The target was a DUF3471 domain-containing protein from Psychroserpens, possibly just one domain of it.

Target sequence: MDKTPPAEREELTLDADVLNTYMGTYEIQPGFNLAISVRDNKLYGVATGQGEVELFAAEKDKFFLKVVAAEINFTRNAEGSVESLTLFQGGQEMLGKKID

Starting minibinder: SMIEEFRRRLKKAKKTIDDMMNDDEPKLRGVGEDLEELYEEGKRVYNKIKKNGLIKDDVEELIVIIRTLEMLAALQVHKFKYLKKLRKLEELN

The predicted pose of the binder on its target:
């Protein structure tokens, strides 16, 4: 369990090939998605109808936001492909299933 | 103007946060409290920009705060709408 404040957390630099595995559209609920994109070796989340927010790697498959205590963890299937993400915030979990 | 757009976006986020904090569900109130802390930081940066002008670092900081508020508020509003809808359906049975 990481107790480091968000703005002071060490971030990991991941290879572009690893970052590309997270790209996709993750359905939170019907009609509302979290899209994950890569640009300039940085990962971004975009909720339906909103602007992009940068995500920072704490480790492979585990990302955090810097301005608030929130984390996004990716889950892979047995073949090593990303199948879902989970947003952790305020003691709550929110699952997004990859749909593309 | 950019400053007025920042104000409008912060005000909209604050309204959503207040709704969450007034909800009967303790889980939503807890998330709302975390977002209110971020909103207060955003308000502080917004006031700094109003006083000092559109300094690059302050503008970039406020943009990240506002986008984060908007993203997390939208995610929680949609979750809350689903929980409320499910609760209402259970009451009809």
């Amino acid at each position: 369990m990481d107790k480091t404040p968000p703005a002071e957390r060490e971030e990991l630099t991941l290879d572009a090939d690893v970052l590309n595995t997270y790209m996709g559209t993750y359905e939170i609920q019907p009609g509302f998605n979290l899209a994950i994109s890569v640009r300039d070796n940085k990962l971004y989340g975009v909720a339906t109808g909103q602007g992009e927010v940068e995500l920072f790697a704490a480790e492979k498959d585990k990302f955090f936001l810097k301005v608030v205590a929130a984390e996004i963890n990716f889950t892979r299937n047995a073949e090593g492909s990303v199948e879902s993400l989970t947003l952790f915030q305020g003691g709550q979990e929110m699952l997004g299933k990859k749909i593309d | 103007s950019m400053i007025e757009e920042f104000r409008r976006r912060l005000k909209k986020a604050k309204k959503t946060i207040d709704d969450m904090m007034n909800d009967d569900e303790p889980k939503l109130r807890g998330v709302g409290e975390d977002l209110e802390e971020l909103y207060e930081e955003g308000k502080r940066v917004y006031n700094k920009i109003k006083k000092n002008g559109l300094i690059k670092d302050d503008v970039e900081e406020l943009i990240v705060i506002i986008r984060t508020l908007e993203m997390l508020a939208a995610l929680q509003v949609h979750k809350f709408k689903y929980l409320k809808k499910l609760r209402k359906l259970e009451e009809l049975n």

All structures and binding outcomes here were computed, and none was tested in an experiment.

The first design combined Met71→Ile and Leu75→Thr in the binder's third helix, and predicted affinity fell sharply. Met71 had rested against the target's Val53, and Leu75 against its Ile28, Phe32 and Met94. The variant had no reliable bound arrangement to inspect. A small, polar threonine may have suited that hydrophobic patch poorly, and both new residues were β-branched, which helices tend to disfavor, but neither mutation could be blamed alone. The starting design remained the running best.

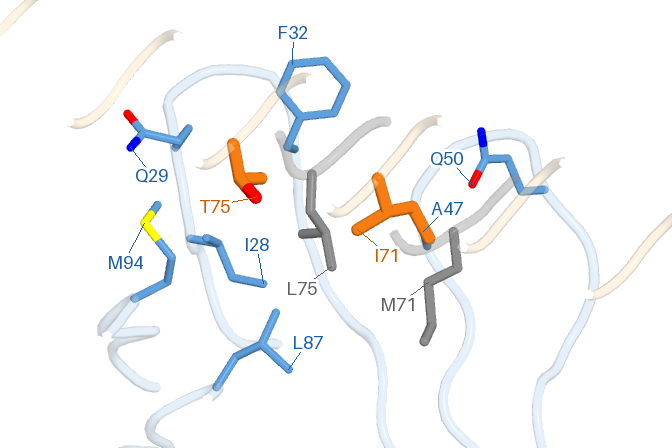
Met71→Ile and Leu75→Thr near the target's Ile28, Phe32 and Met94, with old side chains gray, new ones orange and target residues blue. Dashes in these pictures mark polar contacts in a single prediction; the description keeps to bonds found in a majority of the models.

Next came Asp34→Glu, in the second helix. The modelled interface improved. Aspartate had only grazed the target's Gln89 and Gly90, whereas glutamate lay against Val68 and hydrogen-bonded to Gln89 and the backbone of Gly90. The extra methylene probably gave the same charged group the reach it needed. The backbone of the binder's Lys79 also gained a hydrogen bond to the target's Gln29. This design became the running best.

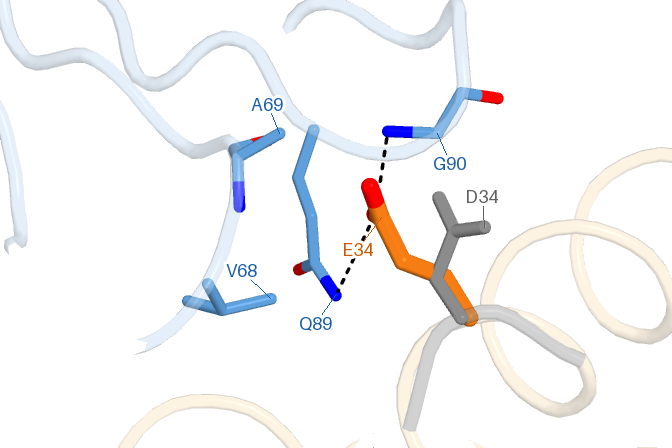
Asp34→Glu beside the target's Val68, Gln89 and Gly90.

With Arg67→Ala, in the third helix, predicted affinity decreased steeply. Arginine had only brushed the target's Glu52 and Val53, and alanine settled against Gly51. Elsewhere, the binder's Leu72 lost the target's Leu65, and its Lys79 traded hydrogen bonds with Ile28 and Gln29 for one to the Glu93 backbone. Losing a positive charge near Glu52 may have let the helix shift. Arg67 stayed.

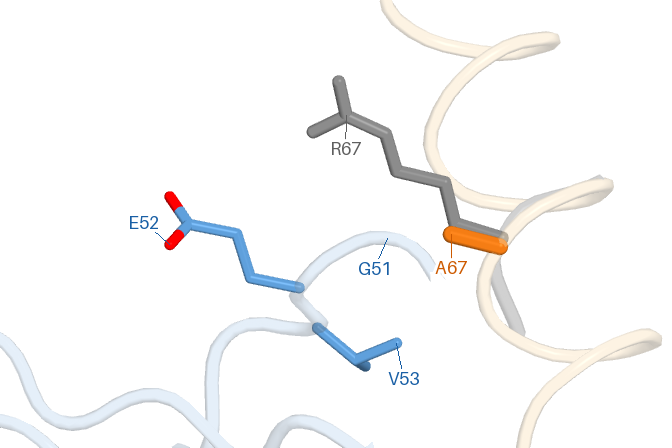
Arg67→Ala near the target's Gly51, Glu52 and Val53.

Further along that helix, Ala74→Leu made the modelled interface deteriorate. Leucine met the same target residues as alanine, Phe32 and Gln50. The binder's Arg67 gained contacts with the target's Gly51 and Glu52, but Leu75 and Lys79 lost their packing and hydrogen bond, respectively, to the target's Ile28. The added bulk perhaps tilted the helix away from that residue, and the mutation was dropped.

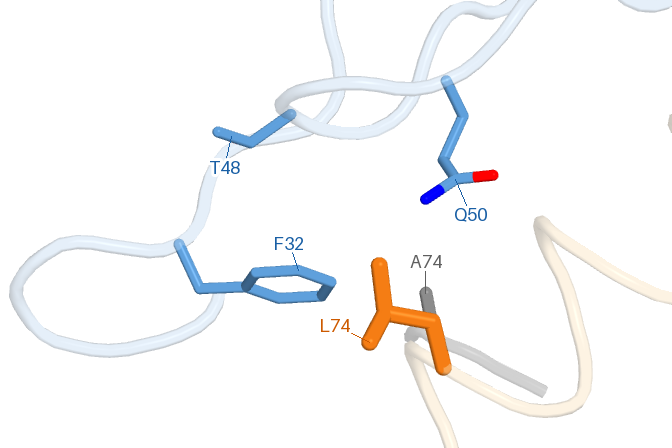
Ala74→Leu with the target's Phe32, Thr48 and Gln50.

Ile65→Val, also in the third helix, left predicted affinity essentially unchanged. Valine sat against the target's Val67, which isoleucine had only skimmed. Exchanging one branched hydrophobic side chain for another apparently mattered little here, and the running best kept Ile65.

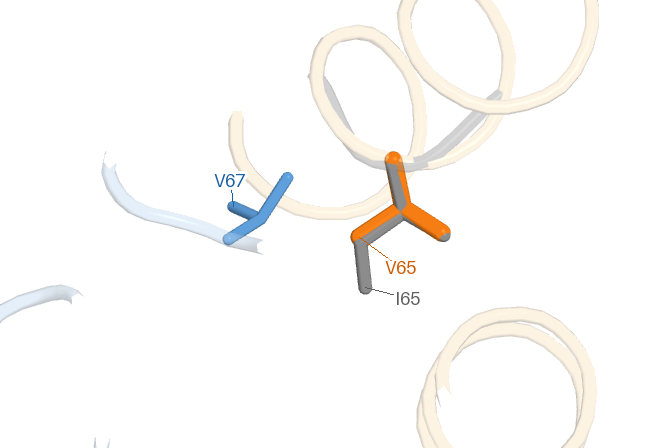
Ile65→Val beside the target's Val67.

The next design carried Leu72→Ala, and the modelled interface deteriorated severely. From the middle of the third helix, leucine had reached the target's Leu65, Leu87 and Gln89. With alanine, the binder could not be placed on the target with confidence. A methyl group was presumably too small to fill the hydrophobic space by those leucines, and Leu72 was retained.

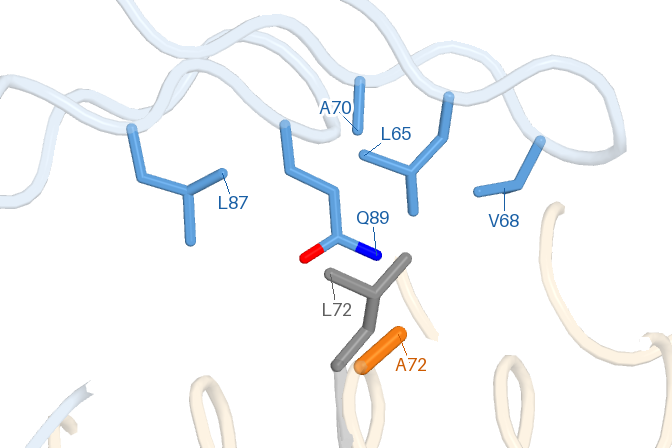
Leu72→Ala among the target's Leu65, Leu87 and Gln89.

With Lys79→His, later in the same helix, predicted affinity rose. Lysine had touched the target's Ile28 and Met94 and hydrogen-bonded to the Ile28 backbone. Histidine gave up Ile28 while keeping both the Met94 contact and the bond from its own backbone to Gln29. A compact ring may have fitted more comfortably than a long, charged chain, although the contacts did not explain the gain. His79 joined Glu34 in the running best.

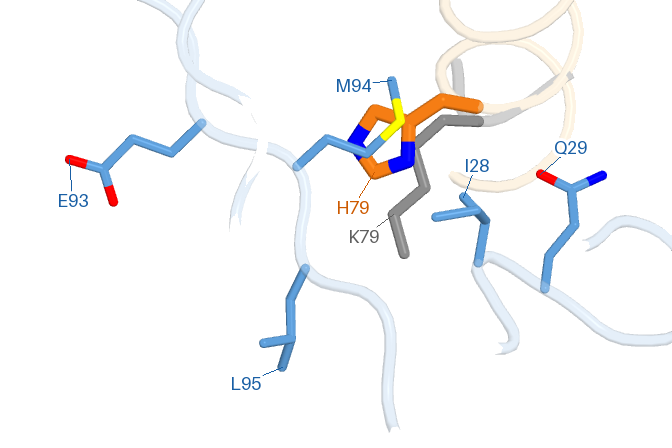
Lys79→His near the target's Ile28, Gln29 and Met94.

Glu34→Tyr and Leu38→Met came together in the second helix. Predicted affinity fell a long way. Tyrosine lay against the target's Asp2, Lys3 and Gly90 but lacked glutamate's hydrogen bond to the Gly90 backbone. Methionine kept leucine's contact with Val67 and added Val68. Meanwhile, the binder's Leu72 left the target's Leu87 and picked up Val68. The new packing seemed a poor trade for what was lost, though the two mutations could not be judged separately. Neither was kept.

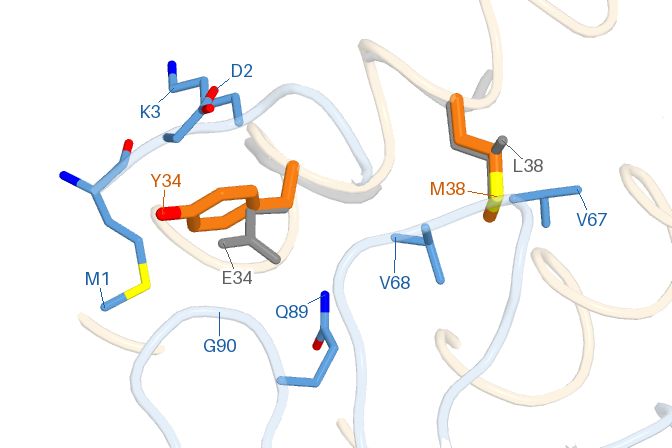
Glu34→Tyr and Leu38→Met with the target's Asp2, Lys3, Val67, Val68 and Gly90.

Earlier in that helix, Lys27→Asp brought a large decrease in predicted affinity. Lysine had leaned on the target's Gln92, and the variant gave no dependable model of the complex. Aspartate both shortened the side chain and reversed its charge, and either could have mattered. The running best held on to Lys27.

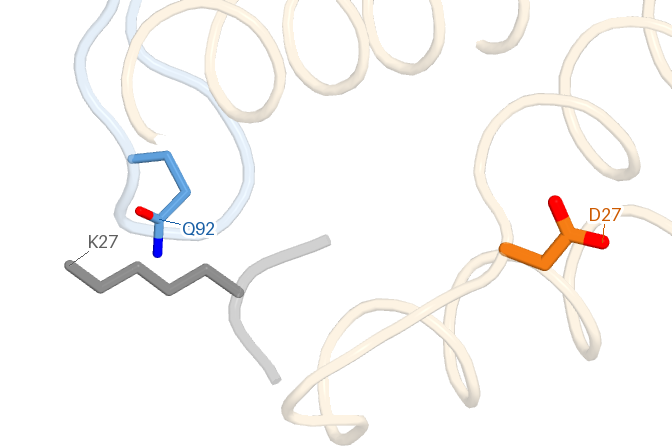
Lys27→Asp, laid onto the earlier design's pose, beside the target's Gln92.

Another second-helix design paired Glu34→Leu with Glu41→Arg, and the modelled interface deteriorated. Leucine's side chain could not hydrogen-bond to the target's Gly90, and it merely grazed that residue and Gln89. Position 41 went from having no lasting contact to brushing the target's Val67. The missing hydrogen bond was a plausible cause, but so was the charge reversal. Both mutations were discarded.

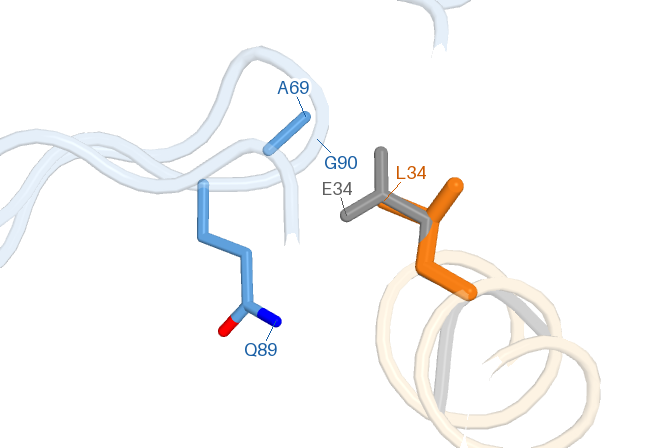
Glu34→Leu near the target's Ala69, Gln89 and Gly90.

Back in the third helix came Leu75→Tyr, and predicted affinity fell heavily. In the running best, leucine had contacted the target's Phe32, Ala47 and Met94. Tyrosine kept these, added Leu34 and Leu87, and hydrogen-bonded to the backbones of Asn33 and Leu34. Yet the binder's Glu34, Leu72 and Ala74 lost their respective holds on Gly90, Leu65 and Gln50. Making room for the larger ring probably disturbed the wider fit, so richer local contacts were a misleading guide. Leu75 stayed.

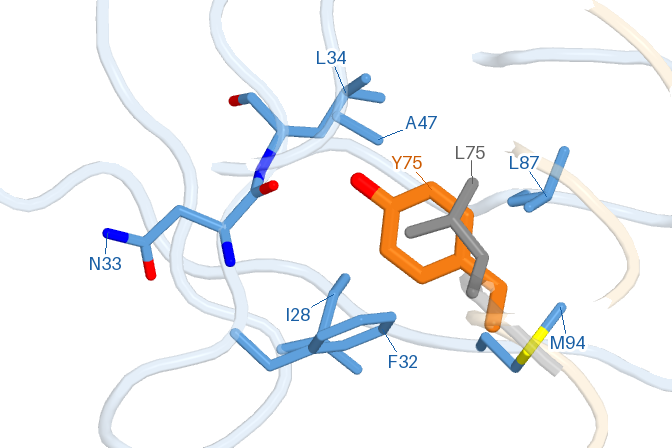
Leu75→Tyr among the target's Phe32, Asn33, Leu34, Ala47, Leu87 and Met94.

Predicted affinity decreased with Val31→Asn, in the second helix. Valine had lightly touched the target's Gln89 and Gln92, and asparagine made similarly faint contact with them and with Gly90. The binder's Gln76 shifted its packing from the target's Met94 to Gln89. An amide without a firm hydrogen-bond partner may have been costly here, and it was not carried forward.

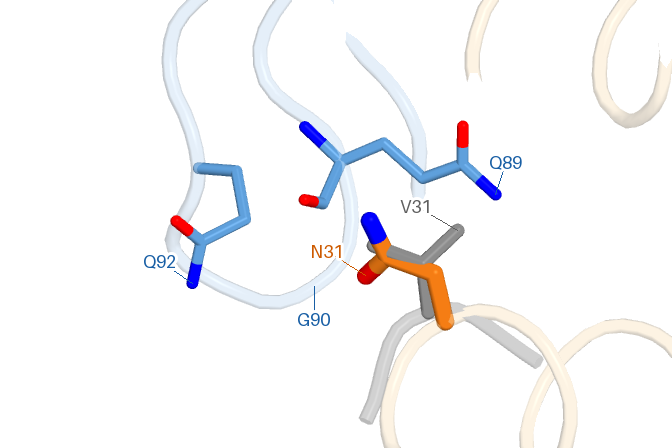
Val31→Asn beside the target's Gln89, Gly90 and Gln92.

His78→Asn, in the third helix, made no appreciable difference to the modelled interface. Both residues rested on the target's Phe32 and hydrogen-bonded to Gln29. That bond came from the binder's backbone, which likely helped it survive the exchange of side chains. The running best kept His78.

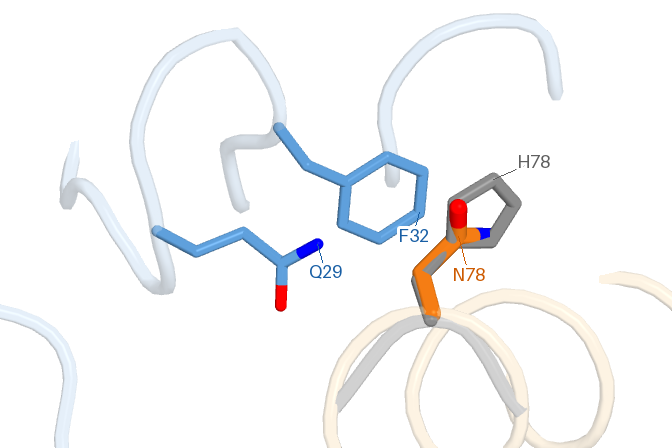
His78→Asn with the target's Gln29 and Phe32.

The following design combined Val31→Leu in the second helix with Gln76→Trp in the third, and predicted affinity increased. Leucine packed against the target's Gln89 and Gln92, which valine had scarcely reached. Tryptophan preserved glutamine's hydrogen bond to Gln89 and its contact with Met94 while spreading across Leu87, Gln89, Gln92 and Glu93. Its broad ring, with an NH to donate, seemed well suited to this partly polar strand surface.

The binder lost the hydrogen bonds from Glu34 to the target's Gly90 and from His78 to Gln29, but the added packing apparently outweighed them. Both mutations entered the running best, with their individual contributions unresolved.

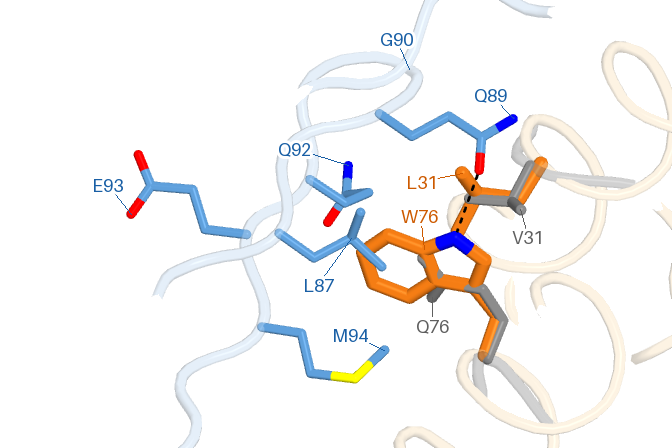
Val31→Leu and Gln76→Trp with the target's Leu87, Gln89, Gln92, Glu93 and Met94.

With Asp57→Glu, early in the third helix, predicted affinity held steady. Neither residue made lasting contact with the target, so the longer acid presumably had nothing useful to reach. The running best was unchanged.

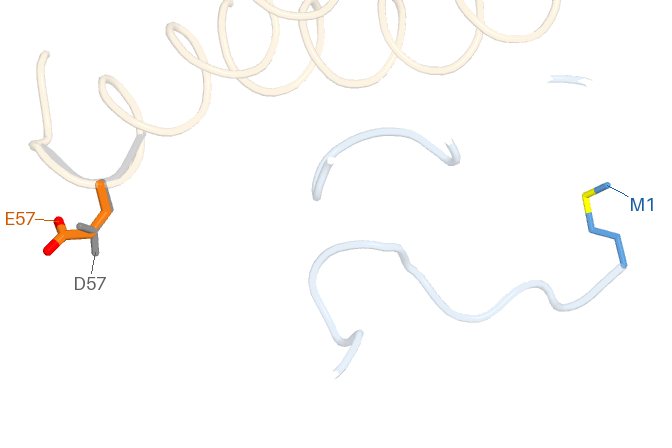
Asp57→Glu with the target's Met1.

Ile63→Val and Glu90→Lys, toward opposite ends of the third helix, together left the modelled interface much as it was. Neither position engaged the target consistently, before or after, which fitted the lack of effect. The pair was not adopted.

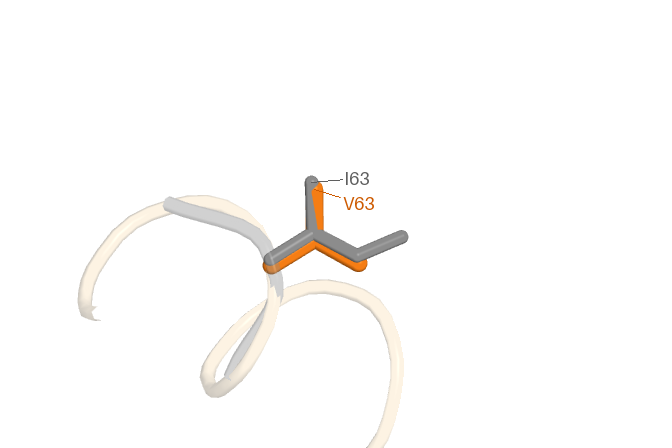
Ile63→Val, with no target residue close enough to be drawn.

Then came Met71→Ala in the same helix, and predicted affinity stayed about level. Methionine had lain against the target's Val53, while alanine only skimmed Val53 and Gln50, so that packing appeared dispensable. This cast suspicion on Leu75→Thr in the first design, although a branched isoleucine at position 71 could have caused trouble that alanine did not. Met71 remained.

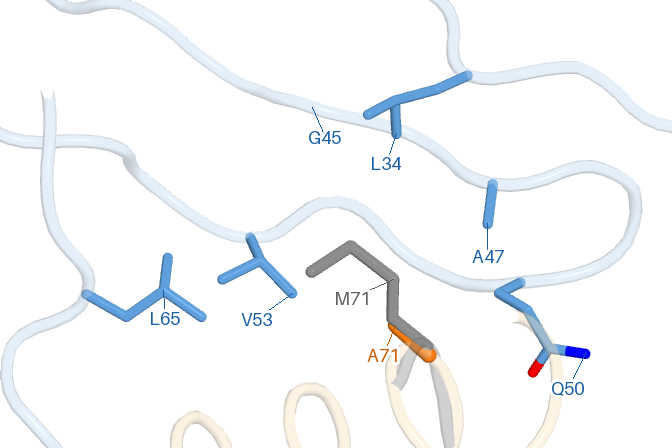
Met71→Ala near the target's Ala47, Gln50, Val53 and Leu65.

Asn22→Lys in the first helix was paired with His79→Arg in the third. The modelled interface was about as good as before. Position 22 still had no stable contact, arginine touched the target's Met94 as histidine had, and the binder's His78 regained its backbone hydrogen bond to Gln29. A long, positive side chain thus seemed acceptable at position 79 in this setting, so length and charge alone were unlikely to explain histidine's earlier advantage over lysine. Neither mutation was kept.

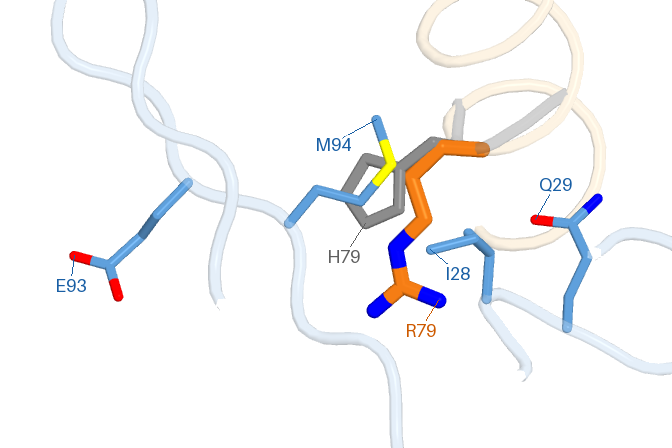
His79→Arg near the target's Ile28, Gln29, Glu93 and Met94.

The best design overall carried Val31→Leu, Asp34→Glu, Gln76→Trp and Lys79→His. Its predicted affinity had risen far above that of the start, and its interface was modelled with confidence.

Final sequence: SMIEEFRRRLKKAKKTIDDMMNDDEPKLRGLGEELEELYEEGKRVYNKIKKNGLIKDDVEELIVIIRTLEMLAALWVHHFKYLKKLRKLEELN

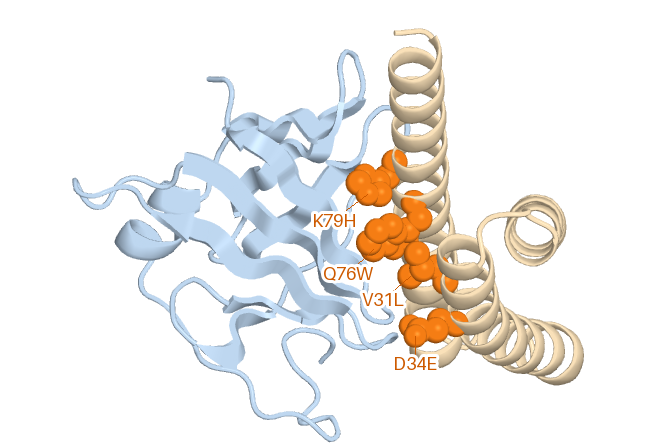
The whole final complex, with the target pale blue, the binder pale orange and the side chains that differ from the start as orange spheres.

Taken together, the predictions favored a binder that laid a helix across the target's hydrophobic strand residues. Leucines at binder positions 72 and 75 appeared central, the first meeting the target's Leu65 and Leu87, the second its Ile28, Phe32, Ala47 and Met94. Tryptophan at 76, together with leucine at 31, suited the surface around the target's Gln89 and Gln92. Histidine was preferred to lysine at 79, and glutamate to aspartate at 34, although glutamate's hydrogen bonds did not persist in the final model. Around this core, the binder's Leu38, Val64, Ile65 and Thr68 gathered about the target's Val67, and its Tyr82 covered Gln29 and Pro30.

The predictions also favored keeping the binder's long, positive Lys27 and Arg67, despite their modest contacts, and a small residue at 74, while positions 65, 71 and 78 each tolerated a smaller side chain. They argued against shrinking Leu72 to alanine, enlarging Leu75 to tyrosine or placing asparagine at 31, and more generally against gaining new contacts at the expense of the central leucines' packing.